The target is HPr, a small bacterial phosphocarrier protein. The site considered here spans its N-terminal strand and its C-terminal helix, and the binder is a 126-residue nanobody.

Target sequence: MLVEKFVIQNKTGLHARPASLFVKKASSFKCSIKIKKDETEVDAKSMLSVLTLGAGQGTTITITTDGEDEKEAMQELLNLLQEIKE

Starting nanobody: QVQLQESGGGLVQAGGSLRLSCAASGSTSRIRYYGWYRQAPGKEREFVAGIRINGGTNYADSVKGRFTISRDNAKNTVYLQMNSLKPEDTAVYYCAVEKRFPLADEEPDESDADYWGQGTQVTVSS

This is the structural model for those sequences.
Amino acid sequence: MLVEKFVIQNKTGLHARPASLFVKKASSFKCSIKIKKDETEVDAKSMLSVLTLGAGQGTTITITTDGEDEKEAMQELLNLLQEIKE
Amino acid sequence: QVQLQESGGGLVQAGGSLRLSCAASGSTSRIRYYGWYRQAPGKEREFVAGIRINGGTNYADSVKGRFTISRDNAKNTVYLQMNSLKPEDTAVYYCAVEKRFPLADEEPDESDADYWGQGTQVTVSS
Repeated sequence: MLVEKFVIQNKTGLHARPASLFVKKASSFKCSIKIKKDETEVDAKSMLSVLTLGAGQGTTITITTDGEDEKEAMQELLNLLQEIKE
Repeated sequence: QVQLQESGGGLVQAGGSLRLSCAASGSTSRIRYYGWYRQAPGKEREFVAGIRINGGTNYADSVKGRFTISRDNAKNTVYLQMNSLKPEDTAVYYCAVEKRFPLADEEPDESDADYWGQGTQVTVSS
């Protein structure tokens, strides 16, 4: 099980297209993936859950990956969050 | 594609301080981690300190409490503040960068570095 924190840097945060890119990437992995904002933790593979979380610019999120491909999943998700510009 | 330029080295008395800079230019948007390494004459290059672009830092045990790594995001520059310098700190100091995002609990591995600077000499006299 891996746990990493990330401060959302892009203007729109995890809304609209950025959220879709994140959920699509998360869904390509076999491990369990959860994303937490404040006290709310949701399934990172559920588009509705990620949108409902509403993580905006400047928000600290916590990502948890747990399973066989947990390392690859974490690295790809952190890299994606860093690359999103919109 | 990335170019790294170290500066701030020099000769200093034991107990003194120096501040190294590493300025990155070129295709810097893909950088995920900056590391400082050092190589003393006749020794292997060793890790000193590193910083992830999300803010996480790590240090070699030999420099903890004496050295501080920091980053100026706007200038694509990292700094190594070196305090309480000892003759054993004498080495060429190298800046290195990685395009992969290292995990917080990974041990530093210089073979993961994608680009290296030319190095800057630090000499600590007794």

Residues are numbered sequentially along each chain, without an antibody numbering scheme. All structures are predicted, and every effect on binding is computed from them rather than measured.

In the starting model, nanobody CDR1 residues Arg30 and Arg32 pair with HPr Glu83. In CDR2, Arg52 pairs with HPr Glu4 and Ile53 rests against HPr Gln82. CDR3 reaches both strand and helix through Phe101, Leu103, Ala104 and Glu106. This design is the first lead, and each round is compared with the current lead.

Round 1 tests p.Leu103Val in CDR3, which is predicted to diminish binding. The leucine lies between strand and helix, against HPr Glu4, Lys71, Met74 and Gln75. With valine, no reliable complex emerges, perhaps because the shorter, beta-branched side chain fits this space poorly.

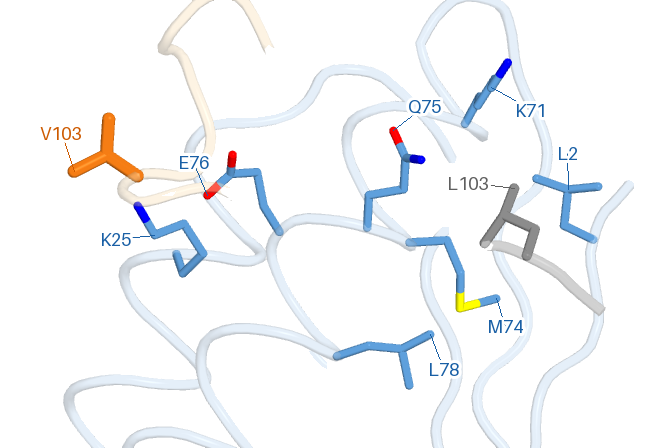
p.Leu103Val overlaid on the lead's pose, with the old side chain gray, the new one orange, and HPr residues including Lys71, Met74 and Gln75 blue. Dashes in these pictures mark polar contacts in a single prediction; the description keeps to bonds found in a majority of the models.

In round 2, p.Leu103Gly is disfavored by the calculation. Glycine removes the side chain that touches HPr Glu4 and the helix, and the nanobody can no longer be placed with confidence. Lost packing and a more flexible loop are both plausible causes.

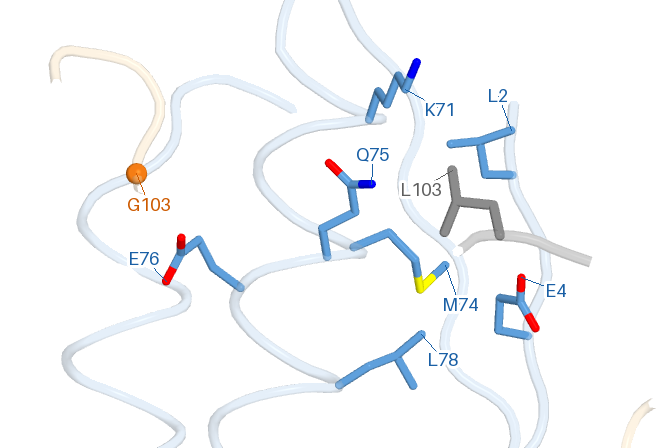
p.Leu103Gly overlaid on the lead's pose, near HPr Glu4, Lys71, Met74 and Gln75.

Round 3 makes p.Phe101Leu, also in CDR3, and is predicted to be deleterious. The phenyl ring sits against Leu78 of the HPr helix, whereas the variant has no dependable pose. Leucine is still hydrophobic, which suggests that the ring's size or flat shape matters.

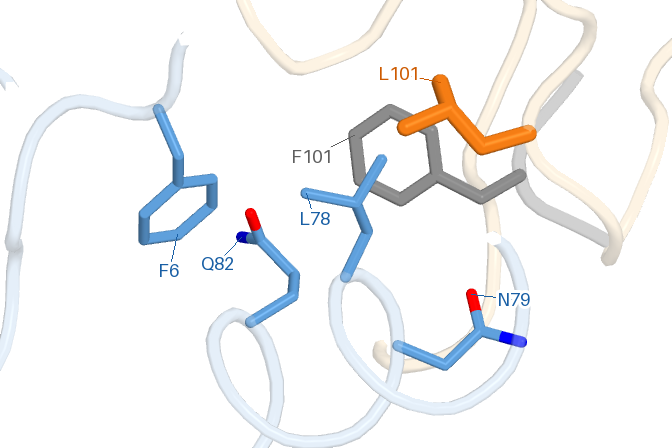
p.Phe101Leu beside HPr Phe6, Leu78, Asn79 and Gln82.

Round 4 moves to CDR1 with p.Arg32Phe, predicted to diminish binding. The arginine hydrogen-bonds to HPr Asn79, lies along Gln82 and forms a salt bridge with Glu83. Phenylalanine offers bulk but neither charge nor hydrogen-bond donors, which may be why its complex is uncertain.

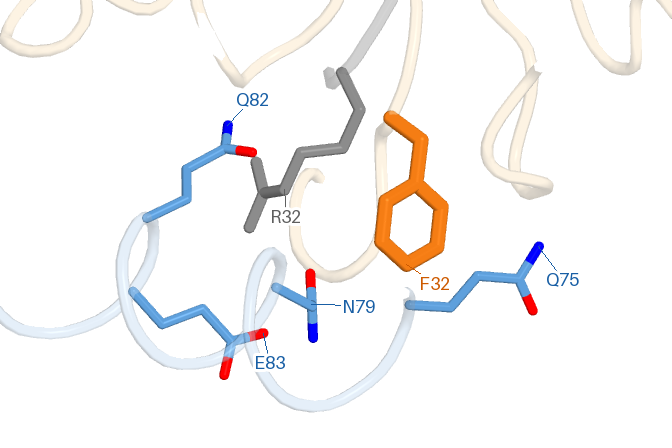
p.Arg32Phe with HPr Gln75, Asn79, Gln82 and Glu83.

Round 5 tries p.Arg32Ala, which the calculation disfavors. Alanine is too short to replace the arginine's contacts with the helix, and again no trustworthy pose results. Since large and small nonpolar replacements both lose ground, this patch probably calls for a long, polar, positive side chain.

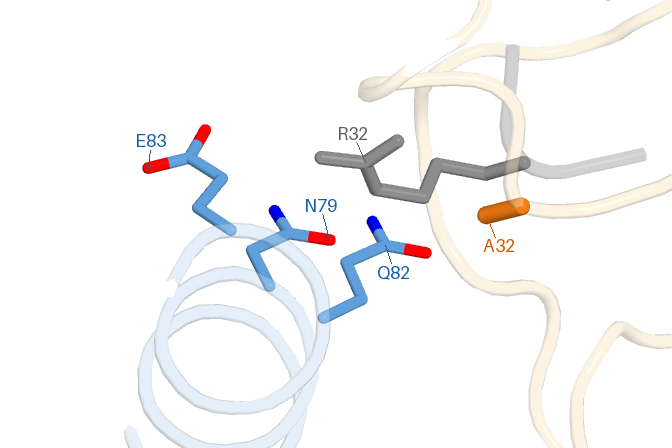
p.Arg32Ala with HPr Asn79, Gln82 and Glu83.

In round 6, p.Arg30His in CDR1 is predicted to be neutral. The salt bridge to HPr Glu83 gives way to a glancing contact at little apparent cost, possibly because nanobody Arg32 also pairs with that glutamate. Salt bridges in a model need not be equally valuable. The starting design remains the current lead.

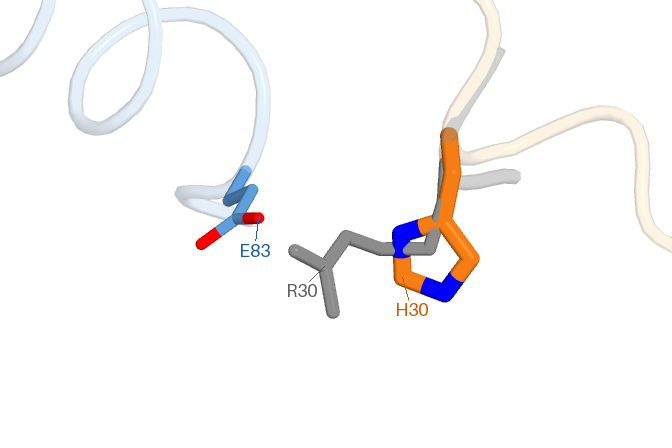
p.Arg30His next to HPr Glu83.

Round 7 introduces p.Asn54Gln in CDR2, and it is predicted to boost binding greatly. The asparagine only grazes HPr Lys5. Glutamine, one methylene longer, lies against HPr Phe6 and hydrogen-bonds to the backbone of Val7, so the added reach seems to bring its amide to the strand.

The rest of the interface shifts too. Nanobody Phe101 gains packing with HPr Asn79 and Gln82, while Arg52 loses its salt bridge to HPr Glu4 and Leu103 loses its packing with HPr Met74 and Gln75. This variant becomes the current lead.

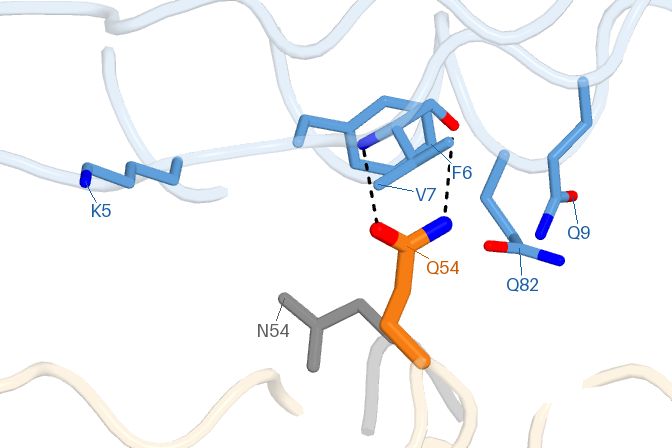
p.Asn54Gln alongside HPr Lys5, Phe6 and Val7.

In round 8, p.Phe101Met is strongly disfavored by the calculation. The phenylalanine contacts HPr Leu78, Asn79 and Gln82 and makes a backbone hydrogen bond to Gln75, whereas methionine keeps only the Gln82 contact. Nanobody Arg52 and Leu103 recover the contacts lost in round 7, but these apparently cannot compensate for the ring.

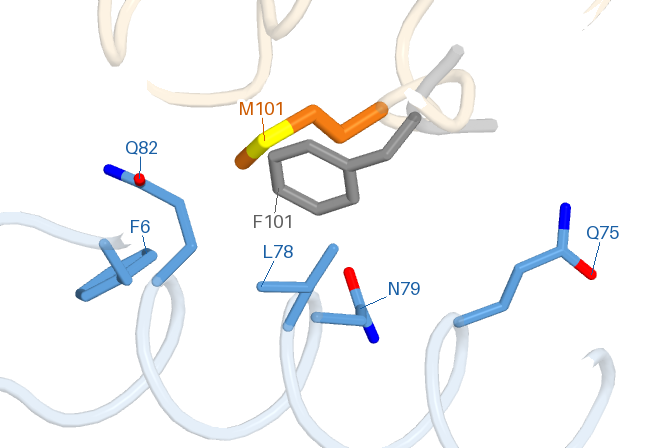
p.Phe101Met among HPr Gln75, Leu78, Asn79 and Gln82.

Round 9 tests p.Arg100Ser in CDR3, predicted to be highly deleterious. Both side chains merely brush HPr Gln75, so the contacts do not explain the loss.

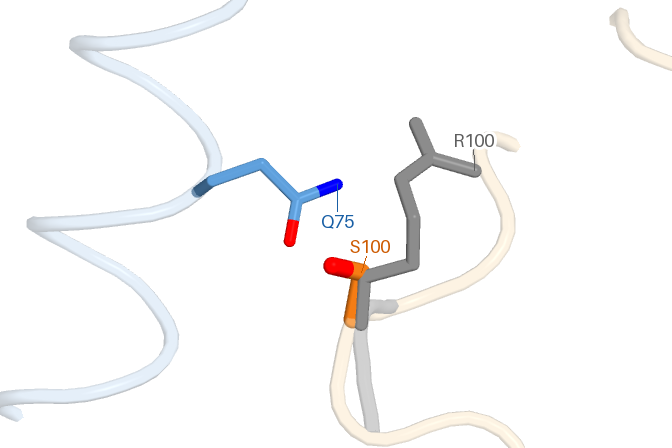
p.Arg100Ser near HPr Gln75.

Round 10 makes p.Ala104Ser in CDR3, which is favored by the calculation. The backbone hydrogen bond to HPr Glu4 persists, and serine adds hydrogen bonds to Glu4 and to the backbone of Val3. A small hydroxyl appears well suited to a position already held close to the strand. Nanobody Gln54 also gains packing against HPr Val7, and the mutation is carried forward.

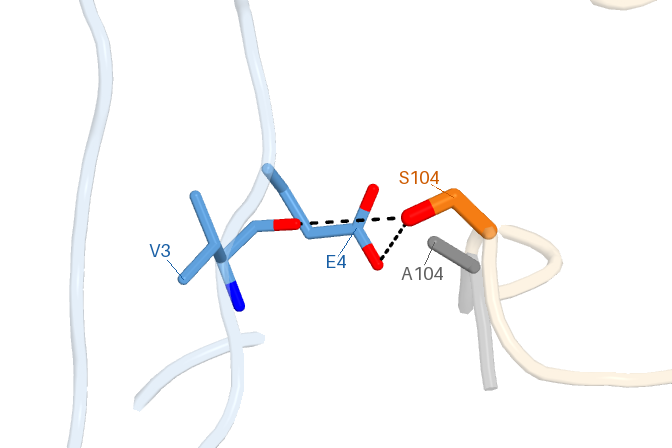
p.Ala104Ser beside HPr Val3 and Glu4.

In round 11, p.Arg100Tyr is predicted to diminish binding sharply. The arginine has only marginal contact with HPr Gln75, yet tyrosine leaves the complex without a reliable pose. Direct contacts again offer no explanation, though the arginine might support the loop's shape or charge balance.

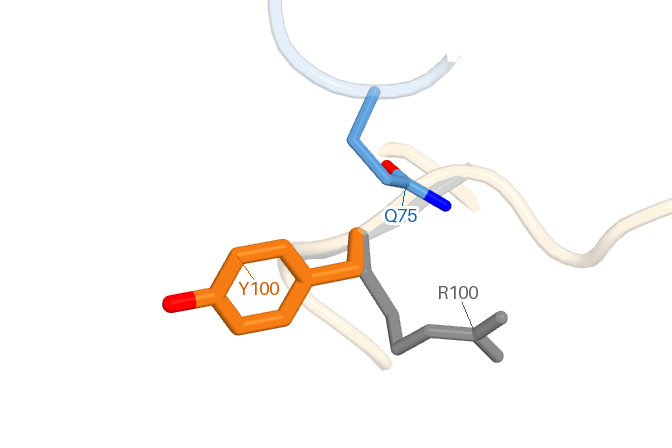
p.Arg100Tyr near HPr Gln75.

Round 12 tries p.Leu103Ile, predicted to be strongly deleterious. In the current lead, the leucine rests on HPr Leu2 and Glu4. Isoleucine keeps these and adds HPr Met74, while nanobody Arg100 settles against HPr Gln75. More contacts therefore need not mean a better design. Branching close to the backbone may suit this loop poorly, as valine also suggests.

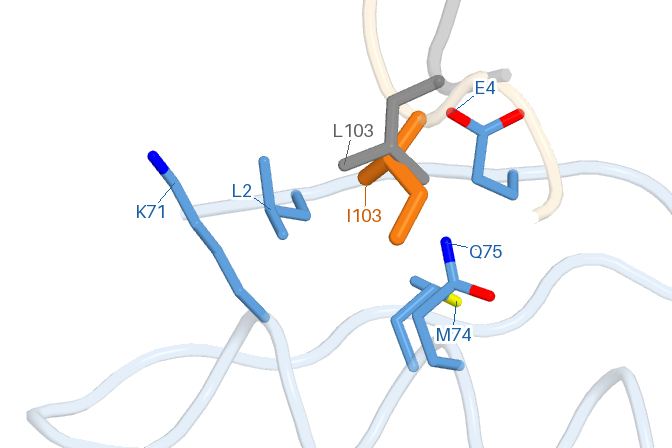
p.Leu103Ile among HPr Leu2, Glu4 and Met74.

Round 13 combines p.Asn58Asp/p.Asp105Thr/p.Glu110Val, and the set is predicted to be beneficial. Nanobody positions 58 in CDR2 and 110 in CDR3 have no persistent target contact before or after. In CDR3, Asp105 grazes HPr Leu2, and Thr105 grazes Leu2 and Glu4. These contacts do not account for the gain, and no single mutation can be credited. All three enter the current lead.

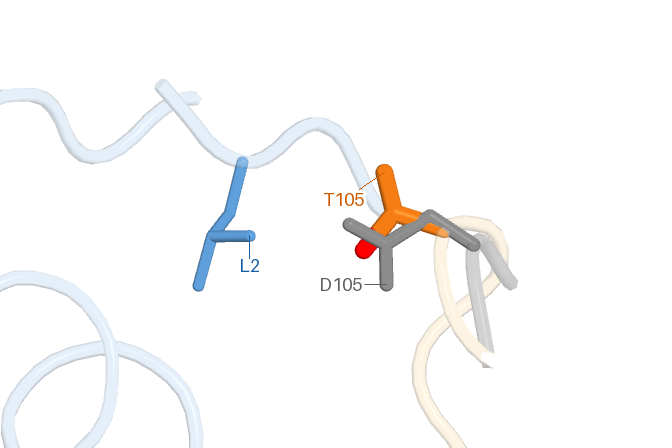
p.Asp105Thr next to HPr Leu2.

In round 14, p.Arg100Pro/p.Ser104Pro/p.Glu106Leu is heavily disfavored by the calculation. In the lead's CDR3, Arg100 leans on HPr Gln75, Ser104 hydrogen-bonds to HPr Val3 and Glu4, and Glu106 forms a salt bridge with HPr Lys71. The variant cannot be placed confidently. Prolines restrict the backbone and lack its amide hydrogen, and leucine cannot pair with lysine, but these possible causes cannot be separated.

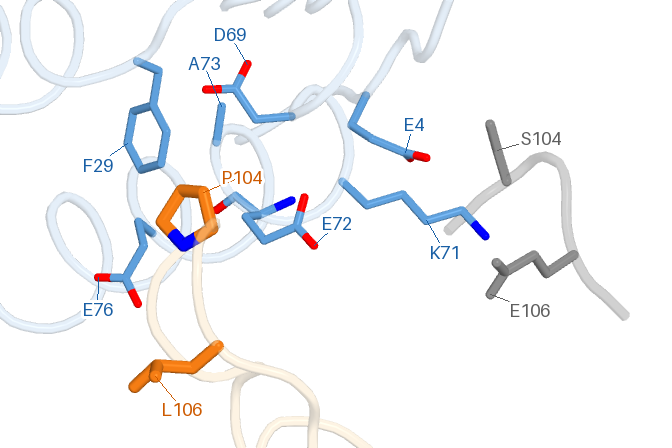
p.Ser104Pro/p.Glu106Leu overlaid on the lead's pose, with HPr residues including Glu4 and Lys71.

Round 15 tests p.Phe101His, which is predicted to diminish binding greatly. The phenylalanine now touches HPr Phe6 as well as Leu78, Asn79 and Gln82. Histidine adds hydrogen bonds to HPr Asn79 and the Leu78 backbone but loses the packing with Phe6 and Gln82. A smaller, polar ring seems a poor exchange for broad hydrophobic coverage.

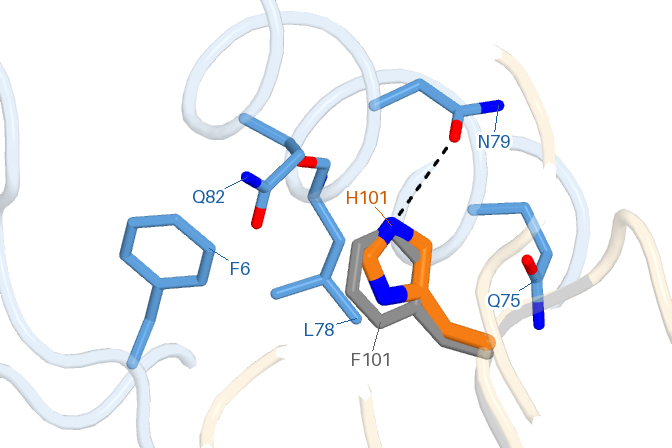
p.Phe101His among HPr Phe6, Leu78, Asn79 and Gln82.

Round 16 brings p.Ile53Leu/p.Arg100Asn/p.Leu103Ser, together predicted to be highly deleterious. In the lead, Ile53 meets HPr Gln82, Arg100 meets HPr Gln75, and Leu103 meets HPr Leu2 and Glu4. The variant yields no dependable complex. Earlier rounds make positions 100 and 103 plausible contributors, but the effect of Leu53 alone is unknown.

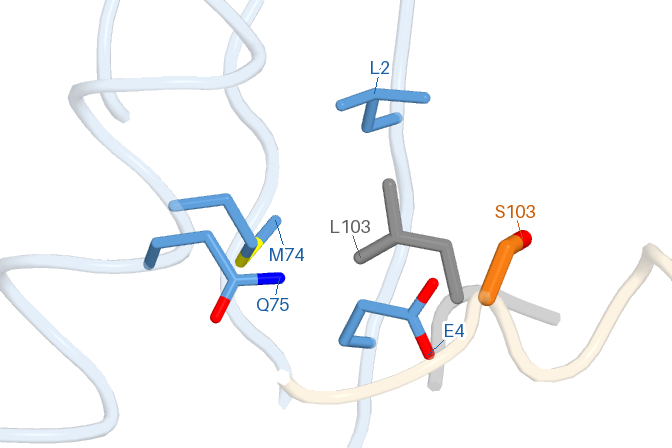
p.Leu103Ser overlaid on the lead's pose, near HPr Leu2, Glu4, Met74 and Gln75.

Round 17 repeats p.Phe101Leu on the current lead, where the calculation strongly disfavors it. The ring spans HPr Phe6 and the helix, and with leucine the pose is once more uncertain. The mutations gained since round 3 do not appear to make the phenylalanine dispensable.

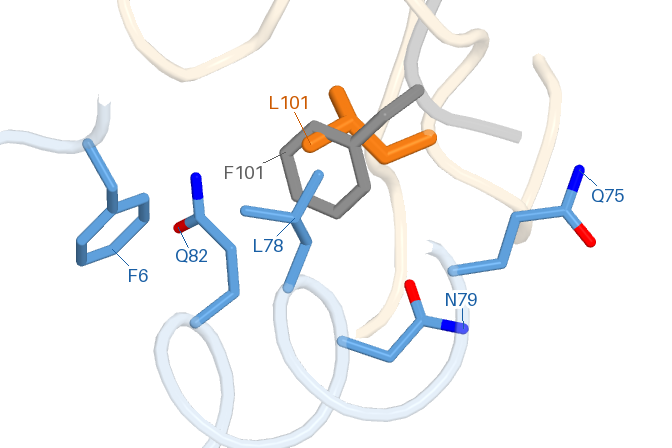
p.Phe101Leu with HPr Phe6, Gln75, Leu78, Asn79 and Gln82.

In round 18, p.Ser104Gln is predicted to diminish binding. Glutamine keeps the backbone hydrogen bond to HPr Glu4 and lies against that residue, but the serine's side-chain bonds to Val3 and Glu4 disappear. Its polar group probably extends too far to replace the hydroxyl, and serine stays.

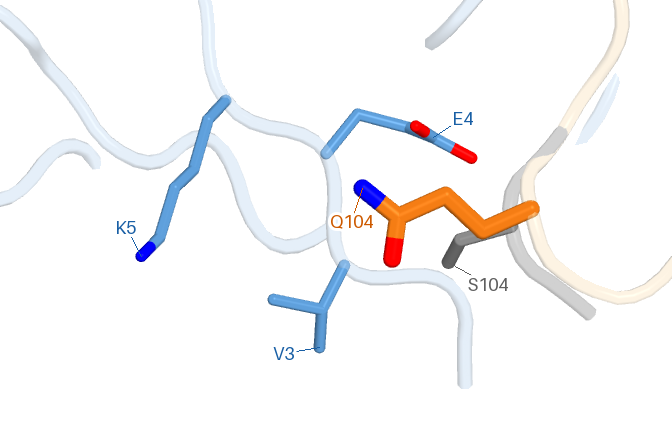
p.Ser104Gln beside HPr Val3, Glu4 and Lys5.

The best design overall is the lead from round 13, carrying p.Asn54Gln/p.Asn58Asp/p.Ala104Ser/p.Asp105Thr/p.Glu110Val. It is predicted to bind far better than the starting nanobody, and its interface is modelled with confidence.

Final nanobody: QVQLQESGGGLVQAGGSLRLSCAASGSTSRIRYYGWYRQAPGKEREFVAGIRIQGGTDYADSVKGRFTISRDNAKNTVYLQMNSLKPEDTAVYYCAVEKRFPLSTEEPDVSDADYWGQGTQVTVSS

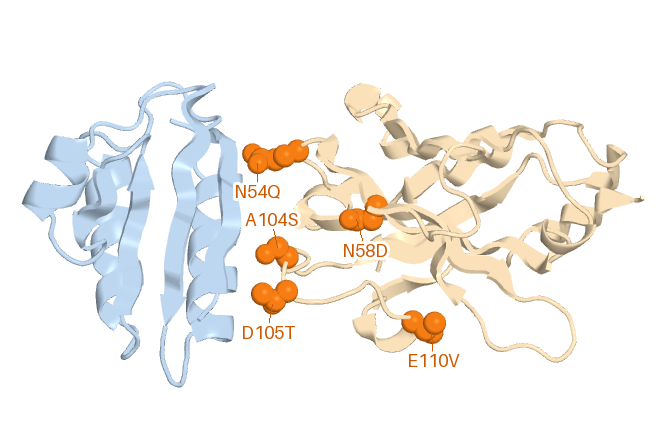
The final complex, with HPr pale blue, the nanobody pale orange, and side chains that differ from the start as orange spheres.

For this target, the predictions favor a binder that engages strand and helix together. Along the strand, they favor polar side chains of matching length: glutamine at nanobody position 54 to reach the HPr Val7 backbone, and serine at 104 for HPr Val3 and Glu4. For packing, they favor phenylalanine at 101, across HPr Phe6 and the helix around Leu78, and leucine at 103, against HPr Leu2 and Glu4.

Along the helix, they favor arginine at nanobody position 32, facing HPr Asn79 and Glu83, and arginine at 100, despite its modest contact. Nanobody Ile53 and Glu106 keep their contacts with HPr Gln82 and Lys71 respectively, though neither is tested alone. Nanobody Asp58, Thr105 and Val110 are supported only as a set, and position 30 tolerates histidine.

The predictions argue against nonpolar replacements at 32, smaller or more polar substitutes for the ring at 101, shortened or beta-branched side chains at 103, a long side chain at 104, and replacing Arg100 merely because it looks peripheral.